Side-chain substitutions in a minibinder for a bacterial acetyltransferase

The target was a bacterial GCN5-related N-acetyltransferase: MYIRIAIDDDLNALATLFDEYRMCLGRESNLKDCKAFIQARLFENDSVIFLAFKSDVPVGFIQLFPSYSTILLKPLWYFDDLFVLEDYRGSGIATALVAKAKELADEAQVVAVRRDNIEGEGFLLI

The starting design was an 85-residue minibinder: GKLEIRNEVLRDKNGKILVQLPFIANEGVKTMTKEELRKKLEEFIASGSKEPENIYVMFRPKSKEEREKYIKEHRELAEEILAQQ

Computed backbone of the complex, before any changes:
């Protein structure tokens, strides 16, 4: 298993994974809009996406967005988008993706948070 | 003070990714020197890893011109070190 920051070459793989992610959450397939959304993120550099591979097959991702905290009076990293293809779950890929997000935040000396699993009650530091 | 990440990708002659250099501009950090980057790259080379690595390059943001110069110079150093394989 190998994880790296997504680059422009990954557009089609990411579009497929985002489409699968959205469908798992109850949305209809919309590969065209997934591709356009990701292309904008890569062009603007306004998110960071880590892409996980198993045997050179893209199998999951985590996405982080820069945000701001009024309480801390500081920028922070927000992540909520984490996904692994169903056939590859249970092998530590999601845990490894979160660890990469934490590694980046630690290196950047930026607070990173994700949504509390109890819908919107707060944010958890990672 | 916007937190920015500029990911620079270094490839071999066949286009395969060797390393990723995420340059992270943050006002609250110490700028990584060329010597520090060289040591990280030498450690990566010595590890014998066949998988590319993220080598995070922290620096204090400067003018747009000085930012580009910093990124260019550190990318060029990394290219030189990797080519000496």
């Amino acid at each position: 298993m190998y994880i790296r920051i997504a680059i422009d070459d990954d557009l089609n793989a990411l579009a497929t994974l985002f489409d699968e992610y959205r469908m798992c959450l109850g949305r209809e397939s919309n590969l065209k809009d997934c591709k356009a959304f990701i292309q904008a993120r890569l062009f603007e550099n306004d998110s960071v996406i880590f892409l996980a591979f198993k045997s050179d097959v893209p199998v999951g991702f985590i996405q982080l967005f820069p945000s701001y905290s009024t309480i801390l009076l500081k920028p922070l990293w927000y992540f909520d988008d984490l996904f692994v293809l169903e056939d590859y779950r249970g092998s530590g890929i999601a845990t490894a993706l979160v660890a990469k997000a934490k590694e980046l935040a630690d290196e950047a000396q930026v607070v990173a948070v994700r949504r509390d699993n109890i819908e919107g009650e707060g944010f958890l530091l990672i | 003070g916007k937190l920015e990440i500029r990911n620079e990708v270094l490839r071999d002659k066949n286009g395969k990714i060797l390393v990723q250099l995420p340059f992270i501009a943050n006002e609250g950090v110490k700028t990584m020197t060329k010597e520090e980057l060289r040591k990280k790259l030498e450690e990566f080379i010595a590890s014998g890893s066949k998988e590319p690595e993220n080598i995070y390059v922290m620096f204090r943001p400067k003018s747009k011109e000085e930012r580009e110069k910093y990124i260019k110079e550190h990318r060029e150093l990394a290219e030189e070190i990797l080519a000496q394989q």

The site included a target strand running from Y2 to I5, a helical stretch bearing E103, L104, E107 and A108, and the aromatic W77. Along the strand, binder E51 and P52 lay against Y2, I17 against R4, and Q20 and P22 against I5. Nearby, binder R11 formed a salt bridge with target D9. Binder Y56, M58 and N26 met the helix, V29 met Q109 just beyond it, and L3 rested on W77.

All structures and binding outcomes here were computed, and none was measured. Each candidate was built from, and compared with, the best design so far, called the working design.

Once I5V/N54D/Y56M was introduced, the binder became a far weaker one in the prediction. It could no longer be placed reliably on the target, so its new contacts were unknown. Binder I5 and N54 had only grazed the surface, whereas the loop residue Y56 had lain across target E103, L104 and E107. Losing that broad ring was a plausible cause, though the three substitutions could not be separated.

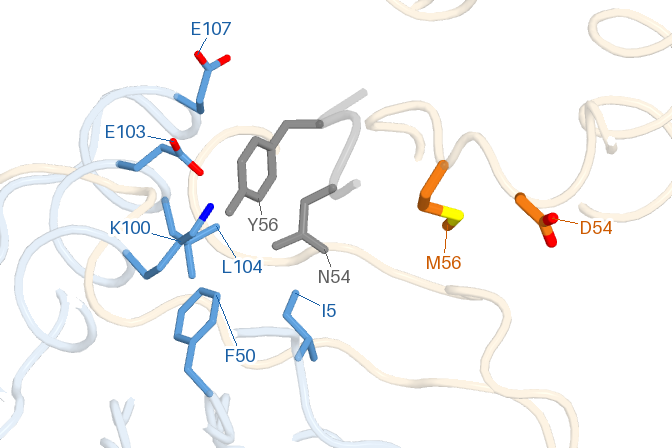
Y56M and N54D laid onto the earlier pose near target I5, F50, E103, L104 and E107, with old side chains gray, new ones orange and target residues blue. Each close-up shows one of several predicted models, with close polar atoms joined by dashes; a bond that most other predictions lack is treated as absent in the text.

Had N7M/I24V/M58Y gone ahead, the working design would have been the better predicted binder by far. No dependable complex emerged. The binder's strand residues N7 and I24 had made only faint contact, while M58 had rested on target E107 and A108. A rigid tyrosine may have fitted poorly where flexible methionine had been.

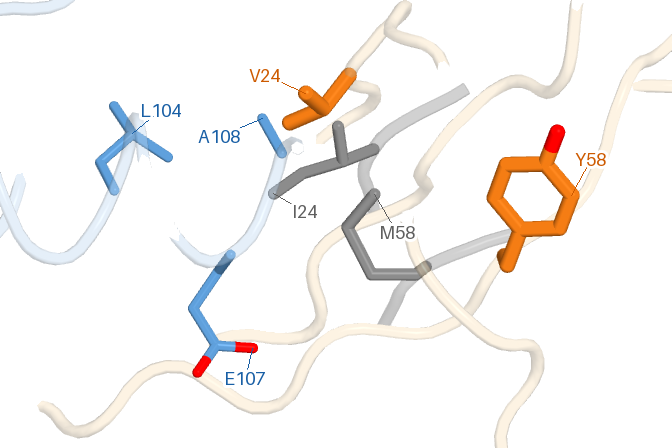
I24V and M58Y laid onto the earlier pose beside target L104, E107 and A108.

With P52Y/Y56H, the binder was expected to bind much less avidly. Its position again became uncertain. In the binder's loops, a bulky ring replaced the compact proline beside target Y2, and a smaller, more polar ring replaced the tyrosine over target L104. Either might have spoiled the fit.

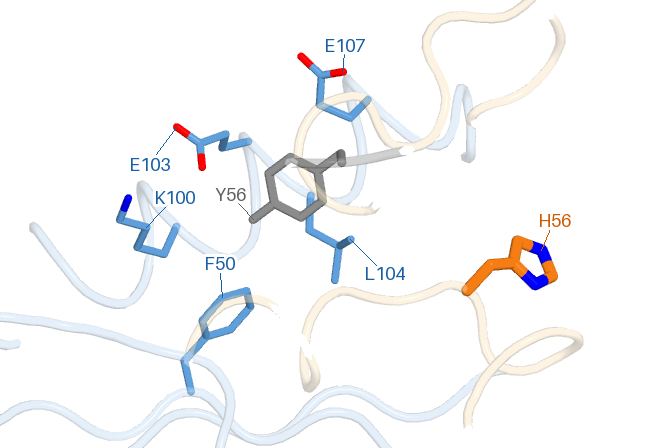
Y56H laid onto the earlier pose near target E103, L104 and E107.

Predicted binding after L3Y/N7H was worse than that of the working design. Here the complex held together. Binder Y3 kept the leucine's contact with target W77 and reached P66, H7 settled against target I5 and I7, and binder Q20 gained contact with target R4. These additions did not explain the decline, but they showed that more contact need not mean a better design.

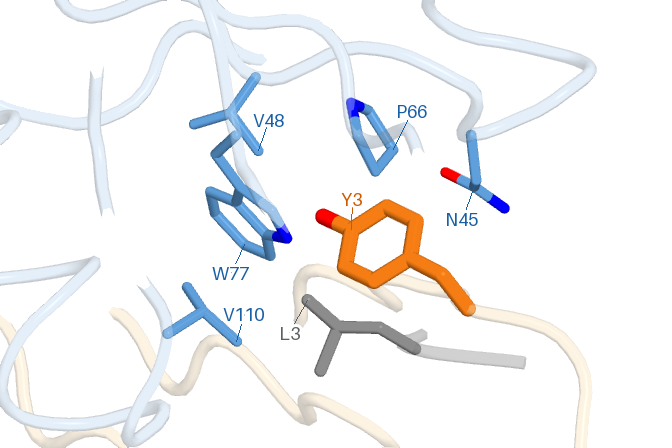
L3Y beside target P66 and W77.

Following I17Q/V29N/Y56I, the modelled complex showed severely impaired binding. Its arrangement was too uncertain to interpret. Polar amides had replaced the binder's hydrophobic loop residues against target R4 and Q109, perhaps giving up contact with the carbon portions of those side chains. Isoleucine at binder position 56 remained hydrophobic but lacked tyrosine's reach and flat face.

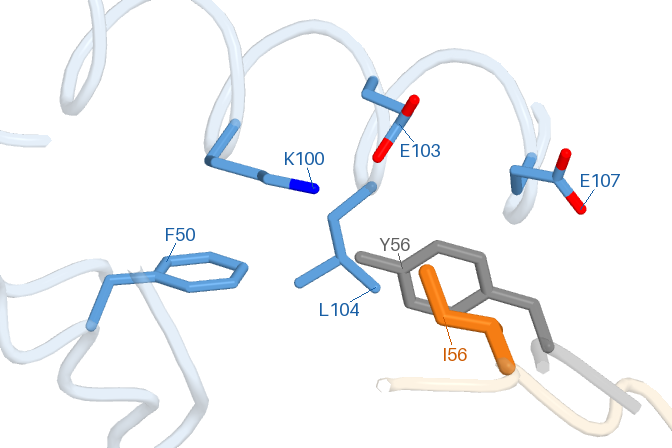
Y56I near target E103, L104 and E107.

With L3Y/Y56N applied, predicted binding was greatly reduced. The binder found no reliable placement. Since L3Y had earlier been compatible with a defined complex, suspicion fell on Y56N, whose short amide would cover little of the target helix.

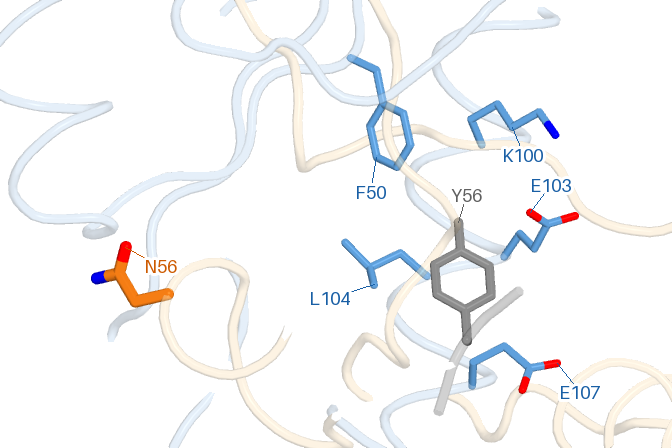
Y56N laid onto the earlier pose near target E103, L104 and E107.

Once Q20W/Y56S was introduced, the binder was computed to be far weaker. No trustworthy complex remained. The strand residue Q20 had both touched target I5 and hydrogen-bonded to its backbone, and tryptophan was unlikely to reproduce that geometry. Serine at binder position 56 kept a hydroxyl but discarded the ring.

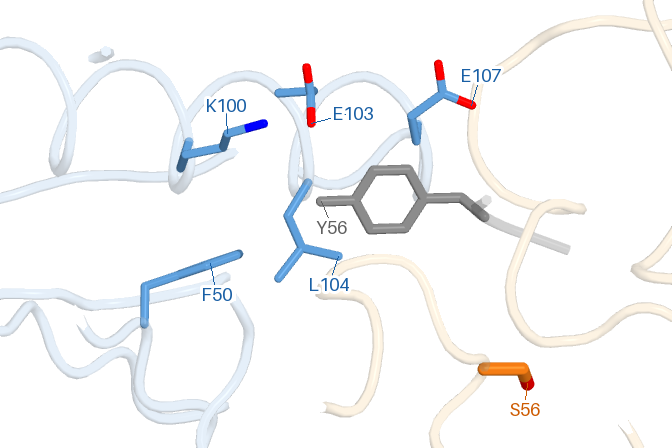
Y56S laid onto the earlier pose near target E103, L104 and E107.

Had L3F/V29K been adopted, it would have fallen far short of the working design in predicted binding. The binder's placement was unresolved even with Y56 intact. Phenylalanine enlarged the side chain facing target W77, and lysine put a long, charged group where valine had met target Q109. Because the similarly sized Y3 had allowed a complex, V29K was the stronger suspect.

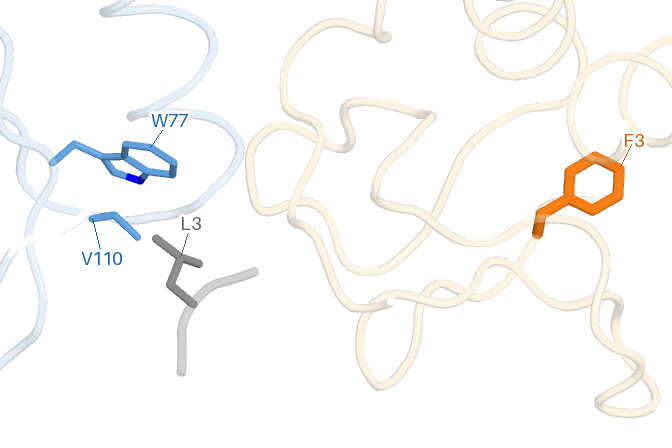
L3F laid onto the earlier pose beside target W77 and V110.

With L3F/Q20L/V29D, the binder was expected to bind much less avidly. Once more it had no clear position. Leucine could not make the side-chain hydrogen bond that glutamine can offer the backbone of target I5, and aspartate put the opposite charge to lysine at binder position 29. That position may have needed a nonpolar group, although it was never changed alone.

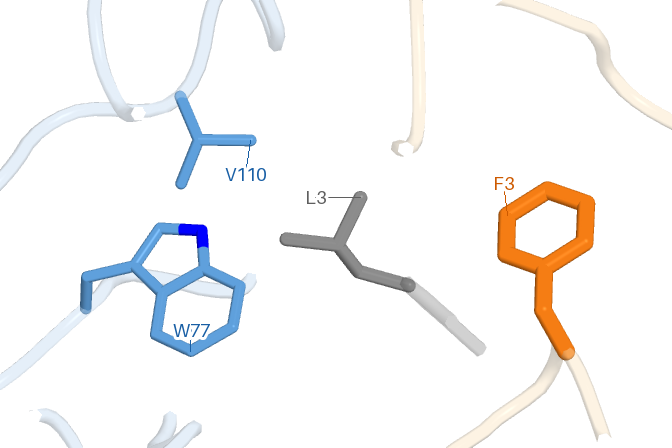
L3F laid onto the earlier pose near target W77 and V110.

Predicted binding after K2S/M58P was far better than that of the working design. Binder K2 had made no steady contact, while S2 brushed target Y68 and P75. Proline in the binder's fourth strand only skimmed target E107, where methionine had rested on both E107 and A108. Elsewhere, binder L3 gained contact with target P75, Q20 with R4, and I24 with E107. Shortening the two side chains may have let their neighbors seat more closely, but neither substitution could take the credit alone. This candidate became the working design.

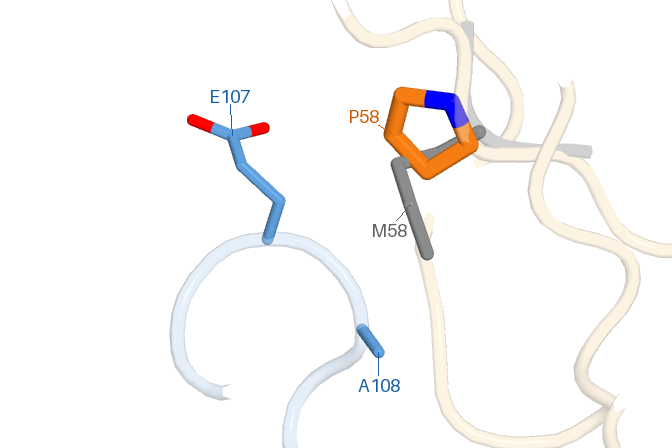
M58P beside target E107 and A108.

Following R6L/N7H, the modelled complex showed impaired binding. In the binder's first strand, L6 grazed target N45 as arginine had, and H7 lay against target I5 as asparagine now did. The contacts offered no explanation, though N7H had now appeared in two unfavorable candidates.

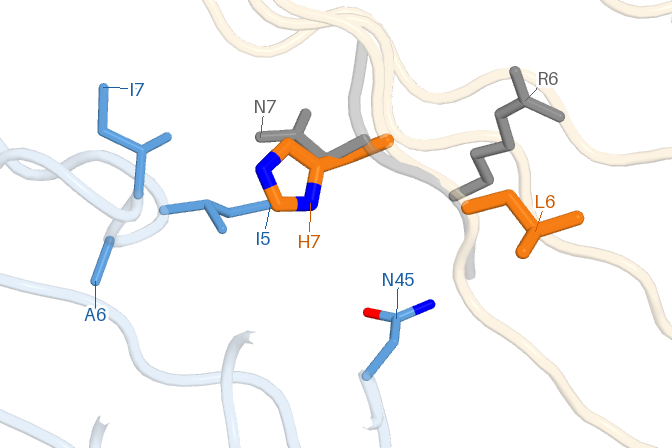
R6L and N7H near target I5, I7 and N45.

With E51H/N54I/E73D applied, predicted binding was enhanced. In the binder's third strand, N54 had only skirted the target, whereas I54 fitted against target R4, I5 and F50. A branched hydrocarbon suits such a largely nonpolar patch, making N54I the likeliest contributor, though it was not tested alone. Binder H51 kept the contact with target Y2, and position 73, in a helix, still made no steady contact. Binder P52 gained contact with target R4, while Q20 lost its contact with R4, I24 its contact with E107, and Y56 a hydrogen bond to E103. All three substitutions were carried into the working design.

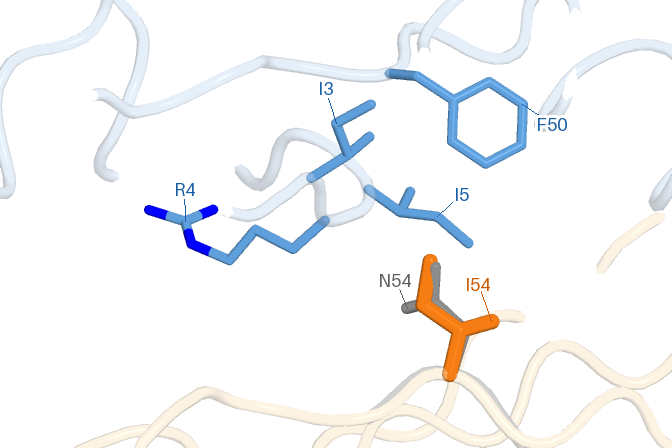
N54I beside target R4, I5 and F50.

Once Q20N/P22S/P58A was introduced, the binder became far weaker in the prediction. Binder N20 preserved both the hydrogen bond and the contact with target I5, and A58 skimmed target E107 as proline had. However, S22 largely gave up proline's contact with target I5, and the binder's own I5 lost target L104. New contacts from binder V9 to target I7 and from I24 to E107 evidently did not compensate. Removing two prolines may also have loosened the binder's backbone.

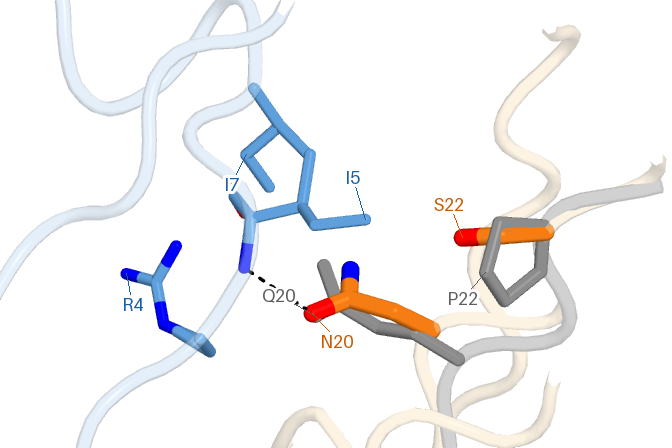
Q20N and P22S near target R4, I5 and I7.

Had N7I/I24W/N26I gone ahead, the working design would have remained the better predicted binder. Binder I7 kept the contact with target I5, W24 spread from target A108 onto W77, L104 and E107, and Q20 regained target R4. But I26, though still against A108, lost asparagine's hydrogen bond to that residue's backbone. Binder V29 also parted from target A108 and Q109, and binder I5 from L104. The large tryptophan may have won its contacts by displacing its neighbors.

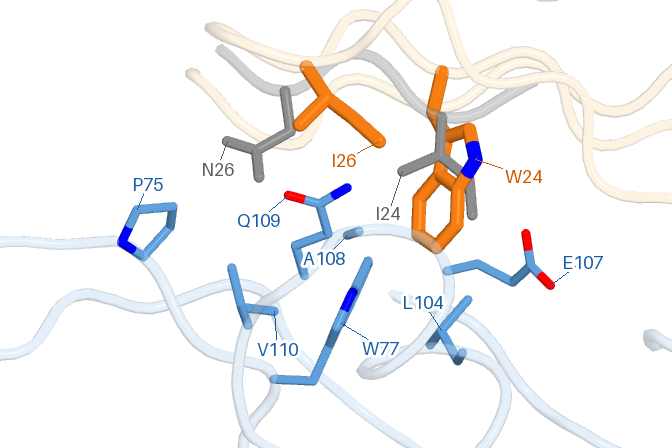
I24W and N26I near target W77, L104, E107 and A108.

With I17D/P52R/P58N, the binder was expected to bind much less avidly. No reliable complex was obtained. Binder I17 and P52 had both lain against target R4, and P58 had skimmed E107. Aspartate might have paired with R4, but any such benefit apparently failed to offset the loss of nonpolar surface, the removal of two prolines, or a new arginine close to the target's own.

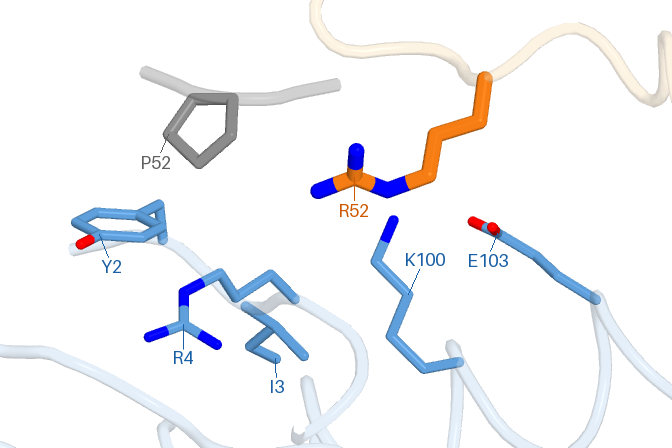
P52R laid onto the earlier pose near target Y2 and R4.

Predicted binding after I17L/Q20P/P52I was far worse than that of the working design. The binder could not be positioned with certainty. I17L and P52I kept nonpolar groups where the binder had faced target R4 and Y2, though with different shapes. Proline at binder position 20 could not donate a hydrogen bond to the backbone of target I5 and may have distorted its own strand.

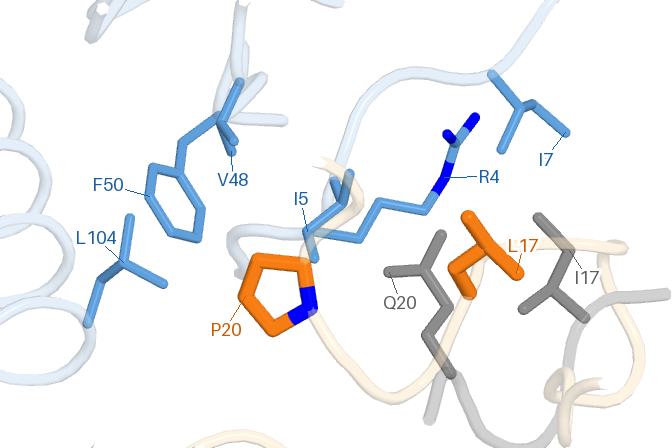
Q20P and I17L laid onto the earlier pose near target R4, I5 and I7.

The best design overall carried K2S/E51H/N54I/M58P/E73D. It had a confidently modelled interface and was predicted to bind far better than the starting design.

Its sequence was: GSLEIRNEVLRDKNGKILVQLPFIANEGVKTMTKEELRKKLEEFIASGSKHPEIIYVPFRPKSKEEREKYIKDHRELAEEILAQQ

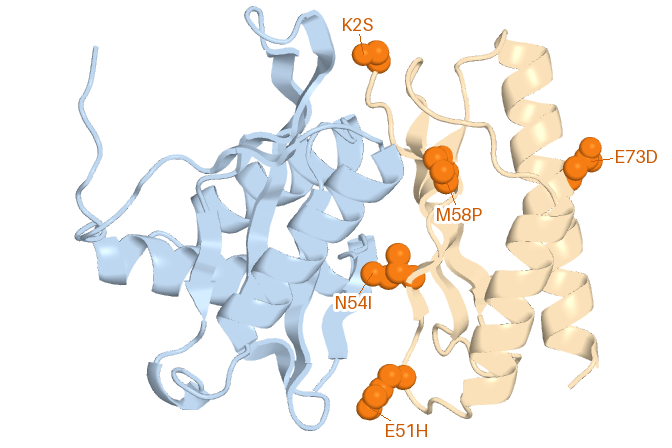
The whole final complex, with the target pale blue, the binder pale orange and the side chains that differ from the start as orange spheres.

The predictions favored close nonpolar cover of the target's first strand and neighboring F50, supplied by binder I17, P22, P52 and I54, with H51 against target Y2. At the target helix they favored tyrosine at binder position 56, since every candidate that replaced it fared far worse, together with modest hydrophobic residues at 24 and 29. Binder L3 and I5 covered the patch around target W77, and the compact pair S2 and P58 was preferred to the original long side chains. Polar groups were retained where they had definite partners: binder Q20 and N26 with the backbones of target I5 and A108, R11 with D9, and the backbones of binder S2 and I5 with target Y68 and N45.

The predictions disfavored candidates with polar or charged residues at binder positions 17 and 29, aromatic rings at 3 and 24, replacements for N7, or loss of the prolines at 22, 52 and 58. Because substitutions always came in groups, these preferences were inferences. Taken together, they favored filling loose nonpolar contacts while preserving the hydrogen bonds to the target's backbone, and gave little reward for bulk alone.